The target was acetolactate synthase from Rhodobacterales.

Target sequence: MRDTLSFSVLAFAGLGLWAQPTLAAELPNLPSGLVPQLLEEFVEVKPDGIFTYARFRFVAPELSDNASLDYEALADDFLVLCEQYALPKLSDQPEPIDRVIISFSDRAIEFGLSDPDAIQFFEQFTLKSGACIWEQF

Starting binder: MSERERRRAQVVRVLLGQVRKLRVNDRERLERIARKLYIMKGLPSEPEDIEEVAREIEEELER

In silico complex, binder last:
């Protein structure tokens, strides 16, 4: 169900505005109960020479305080974010996107840098025919 | 430690946190996962880095 579509309905009769939901998607409730914040999203064209990736990088400080929020506990969260957050935002991209990468980190880290104290989890999906296909480890 | 070695150490740490519970136990699969993780972290790698990460994970899983 694309619940975000319901308010994407839109602008209201109030006029309002141009204040428009530029990001059509809000963060969905995640199965683990994690409440992340989006740090950064961007498209990376063929960094491996093969695929174009859309990256969605999230921060969730609770990861440092709750060891039960591990990769297994977050497994369904990745898929929910791919289907309910990433796909809607990518439908307007001019470039074809082959893969989606979703990451969680307990702290903000600049892309491409290492932080030995950070807690991070990553997952990757293939985008095909408008669907997120999980690429298992 | 060189930058290349630092990147490998980070990849190993993240990978151990993700694969230890998945019971990954063959070298080819570990190498595929290592390649994916370098891409997912946005880090450059050479084939030797992938092999070394996979070897290091195997050693850690045997402890």
């Amino acid at each position: 169900m694309r619940d975000t579509l319901s308010f994407s309905v839109l602008a209201f009769a109030g006029l309002g505005l141009w204040a428009q939901p530029t990001l059509a998607a809000e963060l969905p409730n995640l199965p683990s109960g994690l409440v992340p914040q989006l740090l950064e999203e961007f498209v990376e064209v063929k960094p491996d020479g093969i695929f174009t990736y859309a990256r969605f990088r999230f921060v969730a400080p609770e990861l440092s305080d709750n060891a039960s929020l591990d990769y297994e506990a977050l497994a369904d969260d990745f898929l929910v974010l791919c289907e309910q957050y990433a796909l809607p935002k990518l439908s307007d991209q001019p470039e074809p996107i082959d893969r989606v990468i979703i990451s969680f980190s307990d702290r903000a880290i600049e892309f491409g840098l290492s932080d030995p104290d950070a807690i991070q989890f990553f997952e990757q999906f293939t985008l095909k025919s408008g669907a997120c296909i999980w690429e298992q480890f | 430690m060189s930058e290349r070695e630092r990147r490998r150490a980070q990849v190993v740490r993240v990978l151990l946190g993700q694969v230890r519970k998945l019971r990954v136990n063959d070298r080819e699969r570990l190498e595929r996962i290592a390649r994916k993780l370098y891409i997912m972290k946005g880090l450059p790698s050479e084939p030797e880095d992938i092999e070394e990460v996979a070897r290091e994970i195997e050693e850690e899983l045997e402890r």

Every structure and every effect on binding described here came from computational prediction, and none was measured.

## Mutant 1: Q10H+I33L

The binder bearing Q10H+I33L was predicted to perform like the starting design, which remained the baseline. In helix 1, H10 rested against target S114, which glutamine had only grazed. In helix 2, L33 reached target F137, and binder L15 also picked up that ring. These added contacts brought no evident advantage.

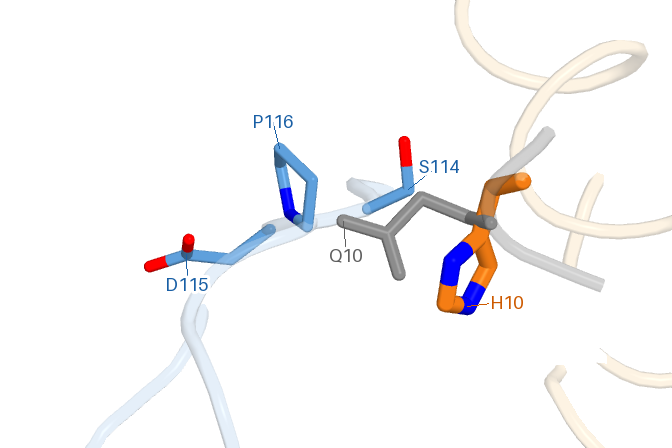
Q10H beside target S114, D115 and P116, with the old side chain gray, the new one orange and target residues blue. Throughout, dashed lines are the polar contacts of just the one model drawn; the discussion ignores those that don't recur across predictions.

## Mutant 2: Q10M+I39E+M40F+L43T

Q10M+I39E+M40F+L43T weakened predicted binding and was dropped. In the baseline, I39 lay against target D48 and Y53, M40 lay against target F122 and F137, and both made backbone hydrogen bonds to target R55. The mutant could not be placed reliably. A glutamate beside the acidic D48 or a rigid ring at position 40 may have interfered, but no change was isolated.

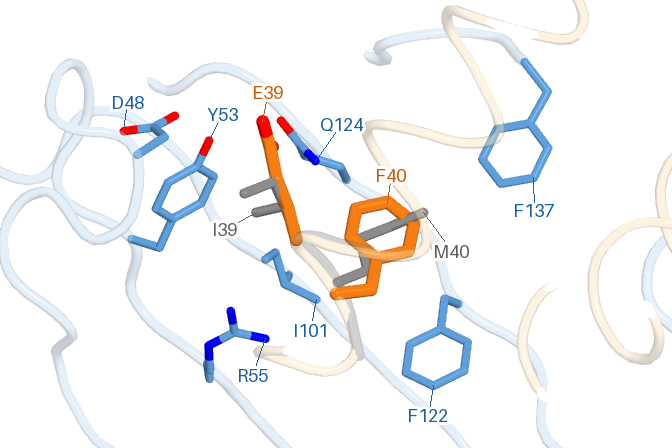
M40F and I39E laid onto the baseline pose, with target D48, Y53, R55, F122 and F137.

## Mutant 3: Q18T+K21G

Consider Q18T+K21G. It did not alter predicted binding, and the baseline stood. Shortening Q18 to threonine left only a glancing contact with target F137, while loop position 21 had no stable partner before or after. Contact between position 18 and that ring apparently mattered little in this design.

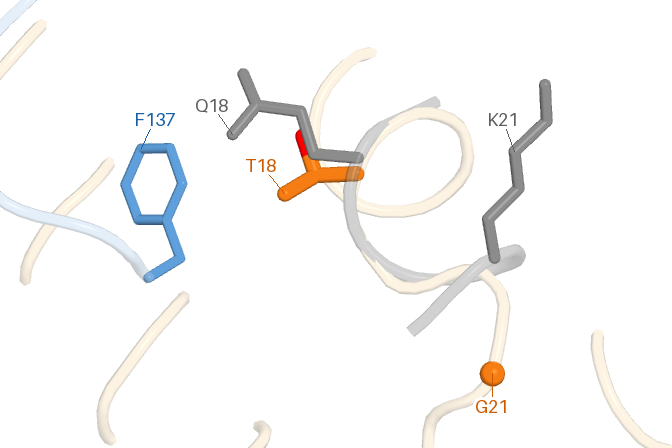
Q18T and K21G with target F137, the old binder laid onto the new pose.

## Mutant 4: K21A+M40E

When K21A+M40E was modeled, the complex was destabilized, and the pair was discarded. No dependable binding arrangement emerged. Since K21 had no lasting target contact and had tolerated glycine, M40E was the likelier cause: it put a charge where methionine had met the aromatic rings of target F122 and F137.

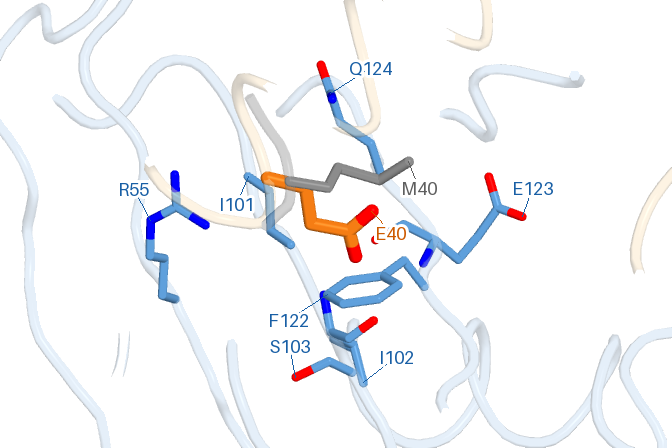
M40E laid onto the baseline pose, with target R55, I101, F122, E123 and Q124.

## Mutant 5: Q10E+G17R

The binder bearing Q10E+G17R outperformed the baseline in the predictions and replaced it. Where Q10 had brushed target S114, E10 packed against it and hydrogen-bonded to both S114 and the backbone of target D115. R17 stretched across target I119 and F121, which glycine had not reached. A carboxylate suits a loop offering hydrogen-bond donors, and arginine's long stem can cover nonpolar surface, so either change could have contributed.

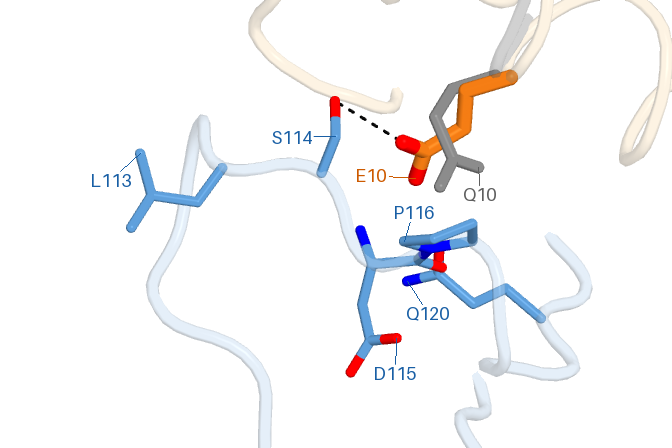
Q10E with target L113, S114, D115, P116 and Q120.

## Mutant 6: E10R+I33V+K36L

E10R+I33V+K36L sharply weakened predicted binding and was not kept. The mutant had no trustworthy pose. E10R reversed the charge facing target S114 and D115, I33V shortened a side chain that now rested on target F137, and K36L removed an amine at a position hydrogen-bonded to the backbone of target Q136. Loss of those polar contacts was a plausible cause.

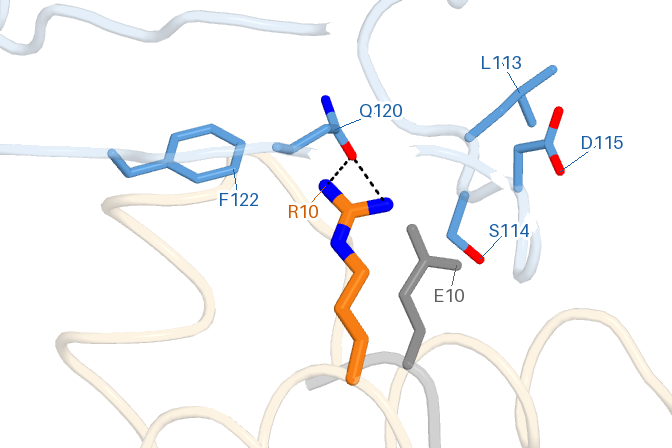
E10R with target L113, S114, D115, Q120 and F122.

## Mutant 7: E10H+Q18Y+R29Y+G42R

Next came E10H+Q18Y+R29Y+G42R. It badly hurt predicted binding, so the baseline stayed. Besides replacing E10, it altered Q18, which now lay against target Y71 and F121 and hydrogen-bonded to the backbone of target F122. R29 had bonded to the backbone of target F137, and G42 had skimmed target R55, F111 and G112. Bulkier residues might have crowded these sites, but without a reliable pose the cause stayed open.

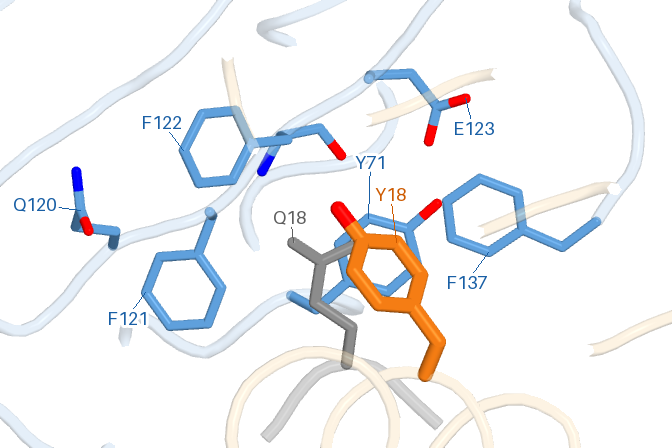
Q18Y laid onto the baseline pose, with target Y71, F121, F122 and F137.

## Mutant 8: K36R+L43F

When K36R+L43F was modeled, the complex was stabilized, and this became the baseline. R36 kept the hydrogen bond to the backbone of target Q136 and added a backbone bond and a salt bridge with target E135, though it approached the like charge of target R99. In the binder loop, F43 spread over target G112, L113 and S114, where leucine had covered only G112. Together these gains seemed to outweigh the loss of E10's hydrogen bond to target S114.

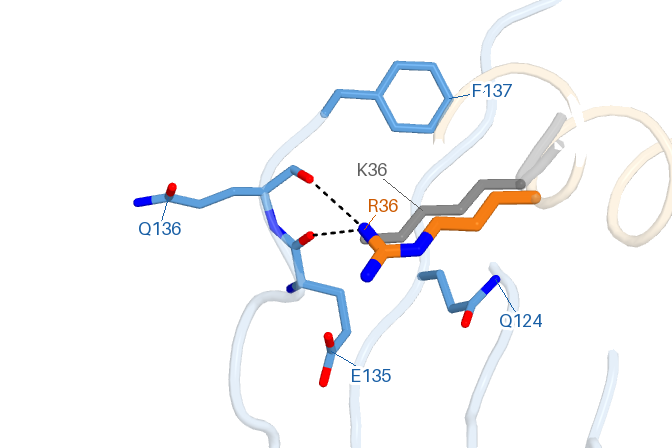
K36R with target Q124, E135, Q136 and F137.

## Mutant 9: L22Y+F43I

The binder bearing L22Y+F43I was predicted to match the baseline and was not adopted. L22 had hardly reached target F137, whereas Y22 nestled against target Y71, W134 and F137 and hydrogen-bonded to Y71. I43 withdrew to target G112 alone, and binder E10 regained its bond to target S114. A gain in one loop may have offset a loss in the other.

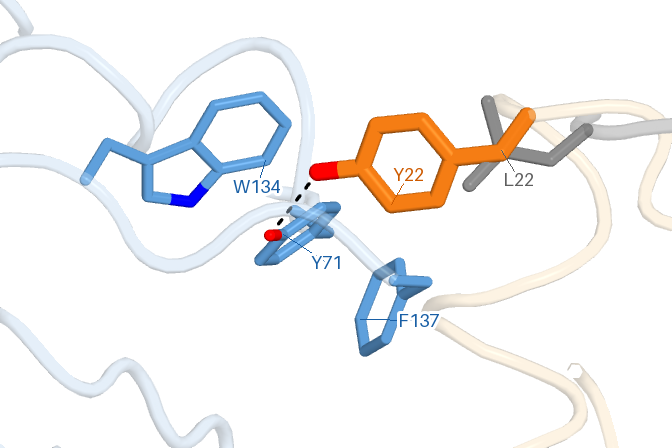
L22Y with target Y71, W134 and F137.

## Mutant 10: E10A+L37A+I39Q

E10A+L37A+I39Q greatly weakened computed binding and was rejected. A10 lost the hydrogen bond to the backbone of target D115, and A37 no longer reached target F122. Q39 kept the backbone bond to target R55 and gained a hydrogen bond to target Y53, but left target D48. Binder M40 also came away from target Q124. The new polar contact apparently could not repay these scattered losses.

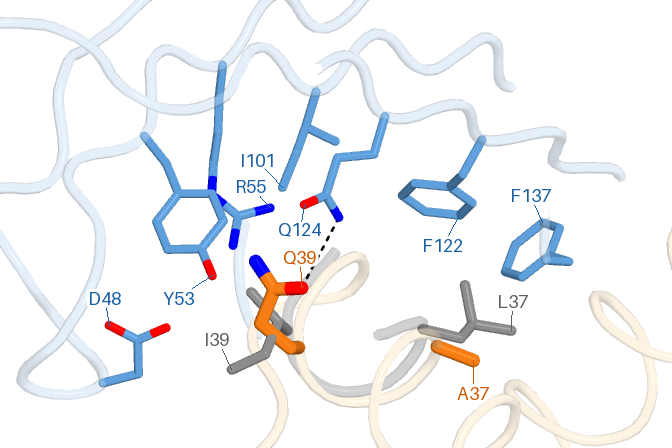
I39Q and L37A with target D48, Y53, R55 and F122.

## Mutant 11: A9E+V19F+K41I+E59R

Take A9E+V19F+K41I+E59R. It helped predicted binding and became the baseline. F19 kept valine's contact with target F137 and extended to target Y71. I41 stayed on target F122 but gave up lysine's hydrogen bond to target Q120, which bonded to binder E10 instead. Neither E9 nor R59 steadily touched the target, so nonpolar packing at 19 and 41 was the likelier explanation.

The gain came despite losing R36's salt bridge with target E135, R13's bond to the backbone of target P116 and L37's contact with target F122.

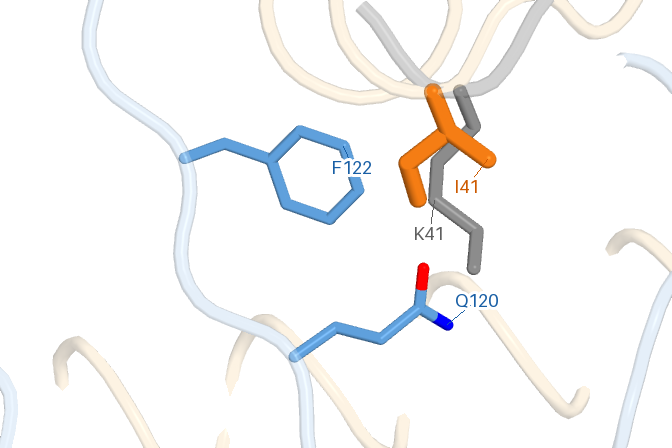
K41I with target Q120 and F122.

## Mutant 12: R7L+R29Q+I33K+F43W

When R7L+R29Q+I33K+F43W was modeled, the complex was strongly destabilized, and the baseline was retained. Position 7 remained peripheral, while W43 covered the same target loop as phenylalanine and added a bond to the backbone of target G112. Q29 lost the hydrogen bond to the backbone of target F137, but K33 made one and still lay against that residue. The contacts did not explain so large a drop, although burying lysine's charge could have been costly.

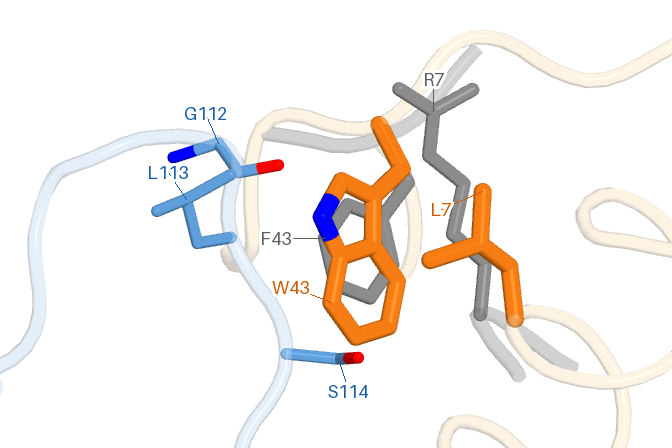
F43W and R7L with target G112, L113 and S114.

## Mutant 13: Q18E+R29E+R36E+F43R

The binder bearing Q18E+R29E+R36E+F43R fell far below the baseline in the predictions and was set aside. E18 and E29 lost their target contacts, E36 only grazed target F137, and R43 held just L113 of the target loop. The pose shifted, and binder E10 lost its bonds to target D115 and Q120. The new glutamates may have been repelled by target E123, E135 and the chain end at F137.

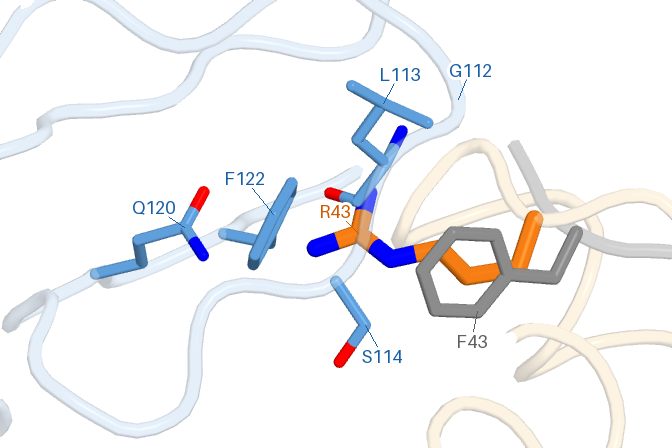
F43R with target G112, L113, S114, Q120 and F122.

## Mutant 14: R13I+F19Y+I33V+L37F

R13I+F19Y+I33V+L37F had no clear effect on predicted binding and was not carried forward. Y19 preserved the packing against target Y71 and F137 and added a hydrogen bond to Y71. V33 still met target F137, F37 brushed it, and I13 loosened from target P116. Elsewhere, binder E10 gained contacts while Q18, R29 and M40 lost some, perhaps an even trade. The tolerance of valine here suggested that I33V was not the main problem in mutant 6.

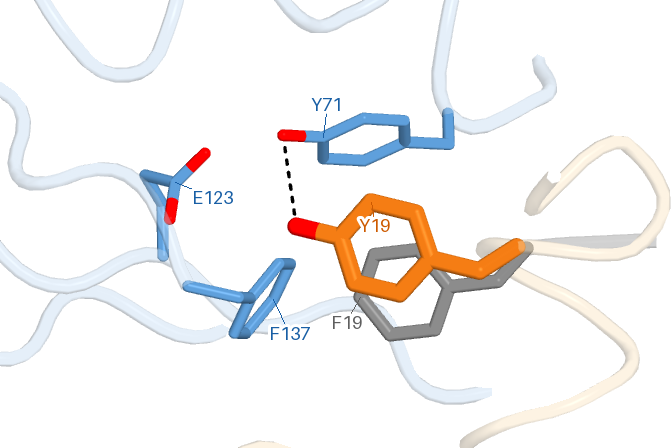
F19Y with target Y71, E123 and F137.

## Mutant 15: R17K+Q18R+I41L

Now consider R17K+Q18R+I41L. It severely hurt predicted binding, leaving the baseline in place. K17 lost arginine's hold on target I119 and F121. R18 kept the bond to the backbone of target F122 and gained a hydrogen bond to target Y71 and a salt bridge with target E123. L41 stayed on F122, but binder V14 left it, and M40 left target I101 and Q124. The lost packing probably mattered more than the new polar contacts.

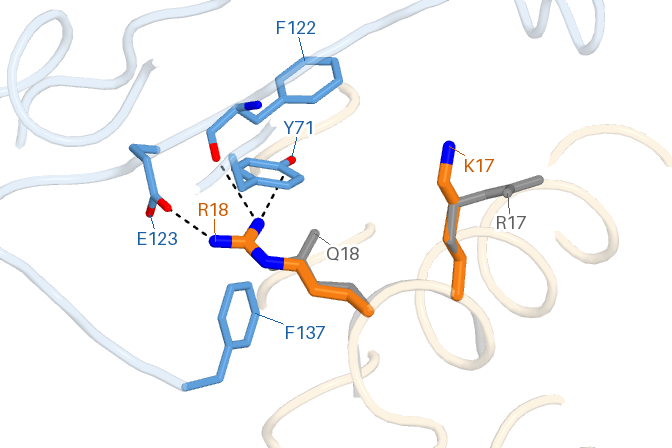
Q18R and R17K with target Y71, F122, E123 and F137, the old binder laid onto the new pose.

## Mutant 16: Q18T+F19M+R36K+F43L

When Q18T+F19M+R36K+F43L was modeled, the complex was markedly destabilized, and the changes were dropped. T18 touched only target Y71, losing target F121 and the bond to the F122 backbone. M19 left target Y71 and F137, K36 lost the bond to the backbone of target E135, and L43 kept its loop contacts. Q18T had been tolerated in mutant 3, but glutamine had since acquired more partners, so shortening it may now have cost more.

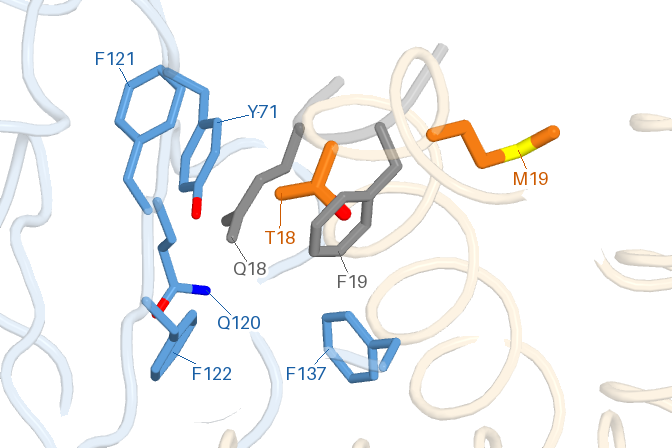
Q18T and F19M with target Y71, F121, F122 and F137.

## Mutant 17: L15F+R23P+N25D

The binder bearing L15F+R23P+N25D was predicted to outperform the baseline and took its place. None of these positions had a steady target contact before or after. Binder L22 settled onto target F137 while M40 left it. Direct contacts did not account for the gain, though proline and aspartate may have shaped the binder loop carrying L22.

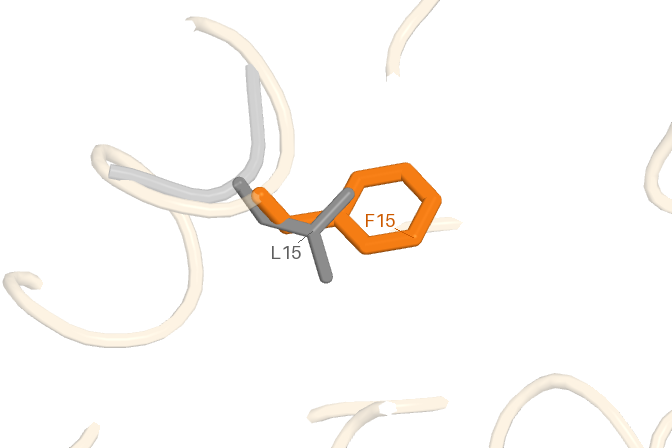
L15F, with no target residue close enough to be drawn.

## The final design

Mutant 17 was the best design overall, with a confidently modeled interface and far better predicted binding than the start. It carried A9E+Q10E+L15F+G17R+V19F+R23P+N25D+K36R+K41I+L43F+E59R.

Final binder: MSERERRREEVVRVFLRQFRKLPVDDRERLERIARRLYIMIGFPSEPEDIEEVAREIERELER

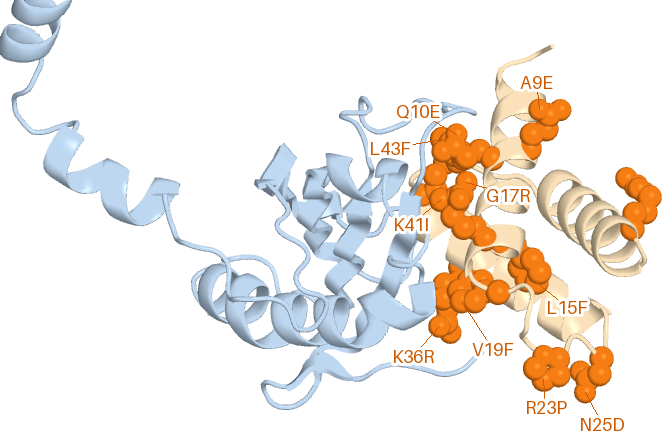
The final complex, with the target pale blue, the binder pale orange and side chains that differ from the start as orange spheres.

## What the predictions favored

The predictions favored nonpolar cover for the target's aromatic residues. Binder V14, M40 and I41 met target F122, while F19, L22, I33 and R36 gathered around target F137. Position 19 suited an aromatic ring, phenylalanine or tyrosine, that also reached target Y71. Arginine at 17 covered target I119 and F121, and phenylalanine at 43 spanned target G112 to S114.

Hydrogen bonds bordered this packing. The favored residues were glutamate at 10 for target Q120 and the D115 backbone, glutamine at 18 for the target F122 backbone, and arginine at 36 for the target E135 backbone. Binder I39 and M40 combined nonpolar side chains with backbone bonds to target R55, and every mutant replacing either fared worse.

Because changes always came in groups, the cautions were inferences. The predictions argued against charged or polar residues at 33, 39 and 40, glutamates at 18, 29 and 36, and replacing E10, R17 or Q18 once their contacts had formed. A new hydrogen bond or salt bridge did not rescue mutants that also gave up substantial packing.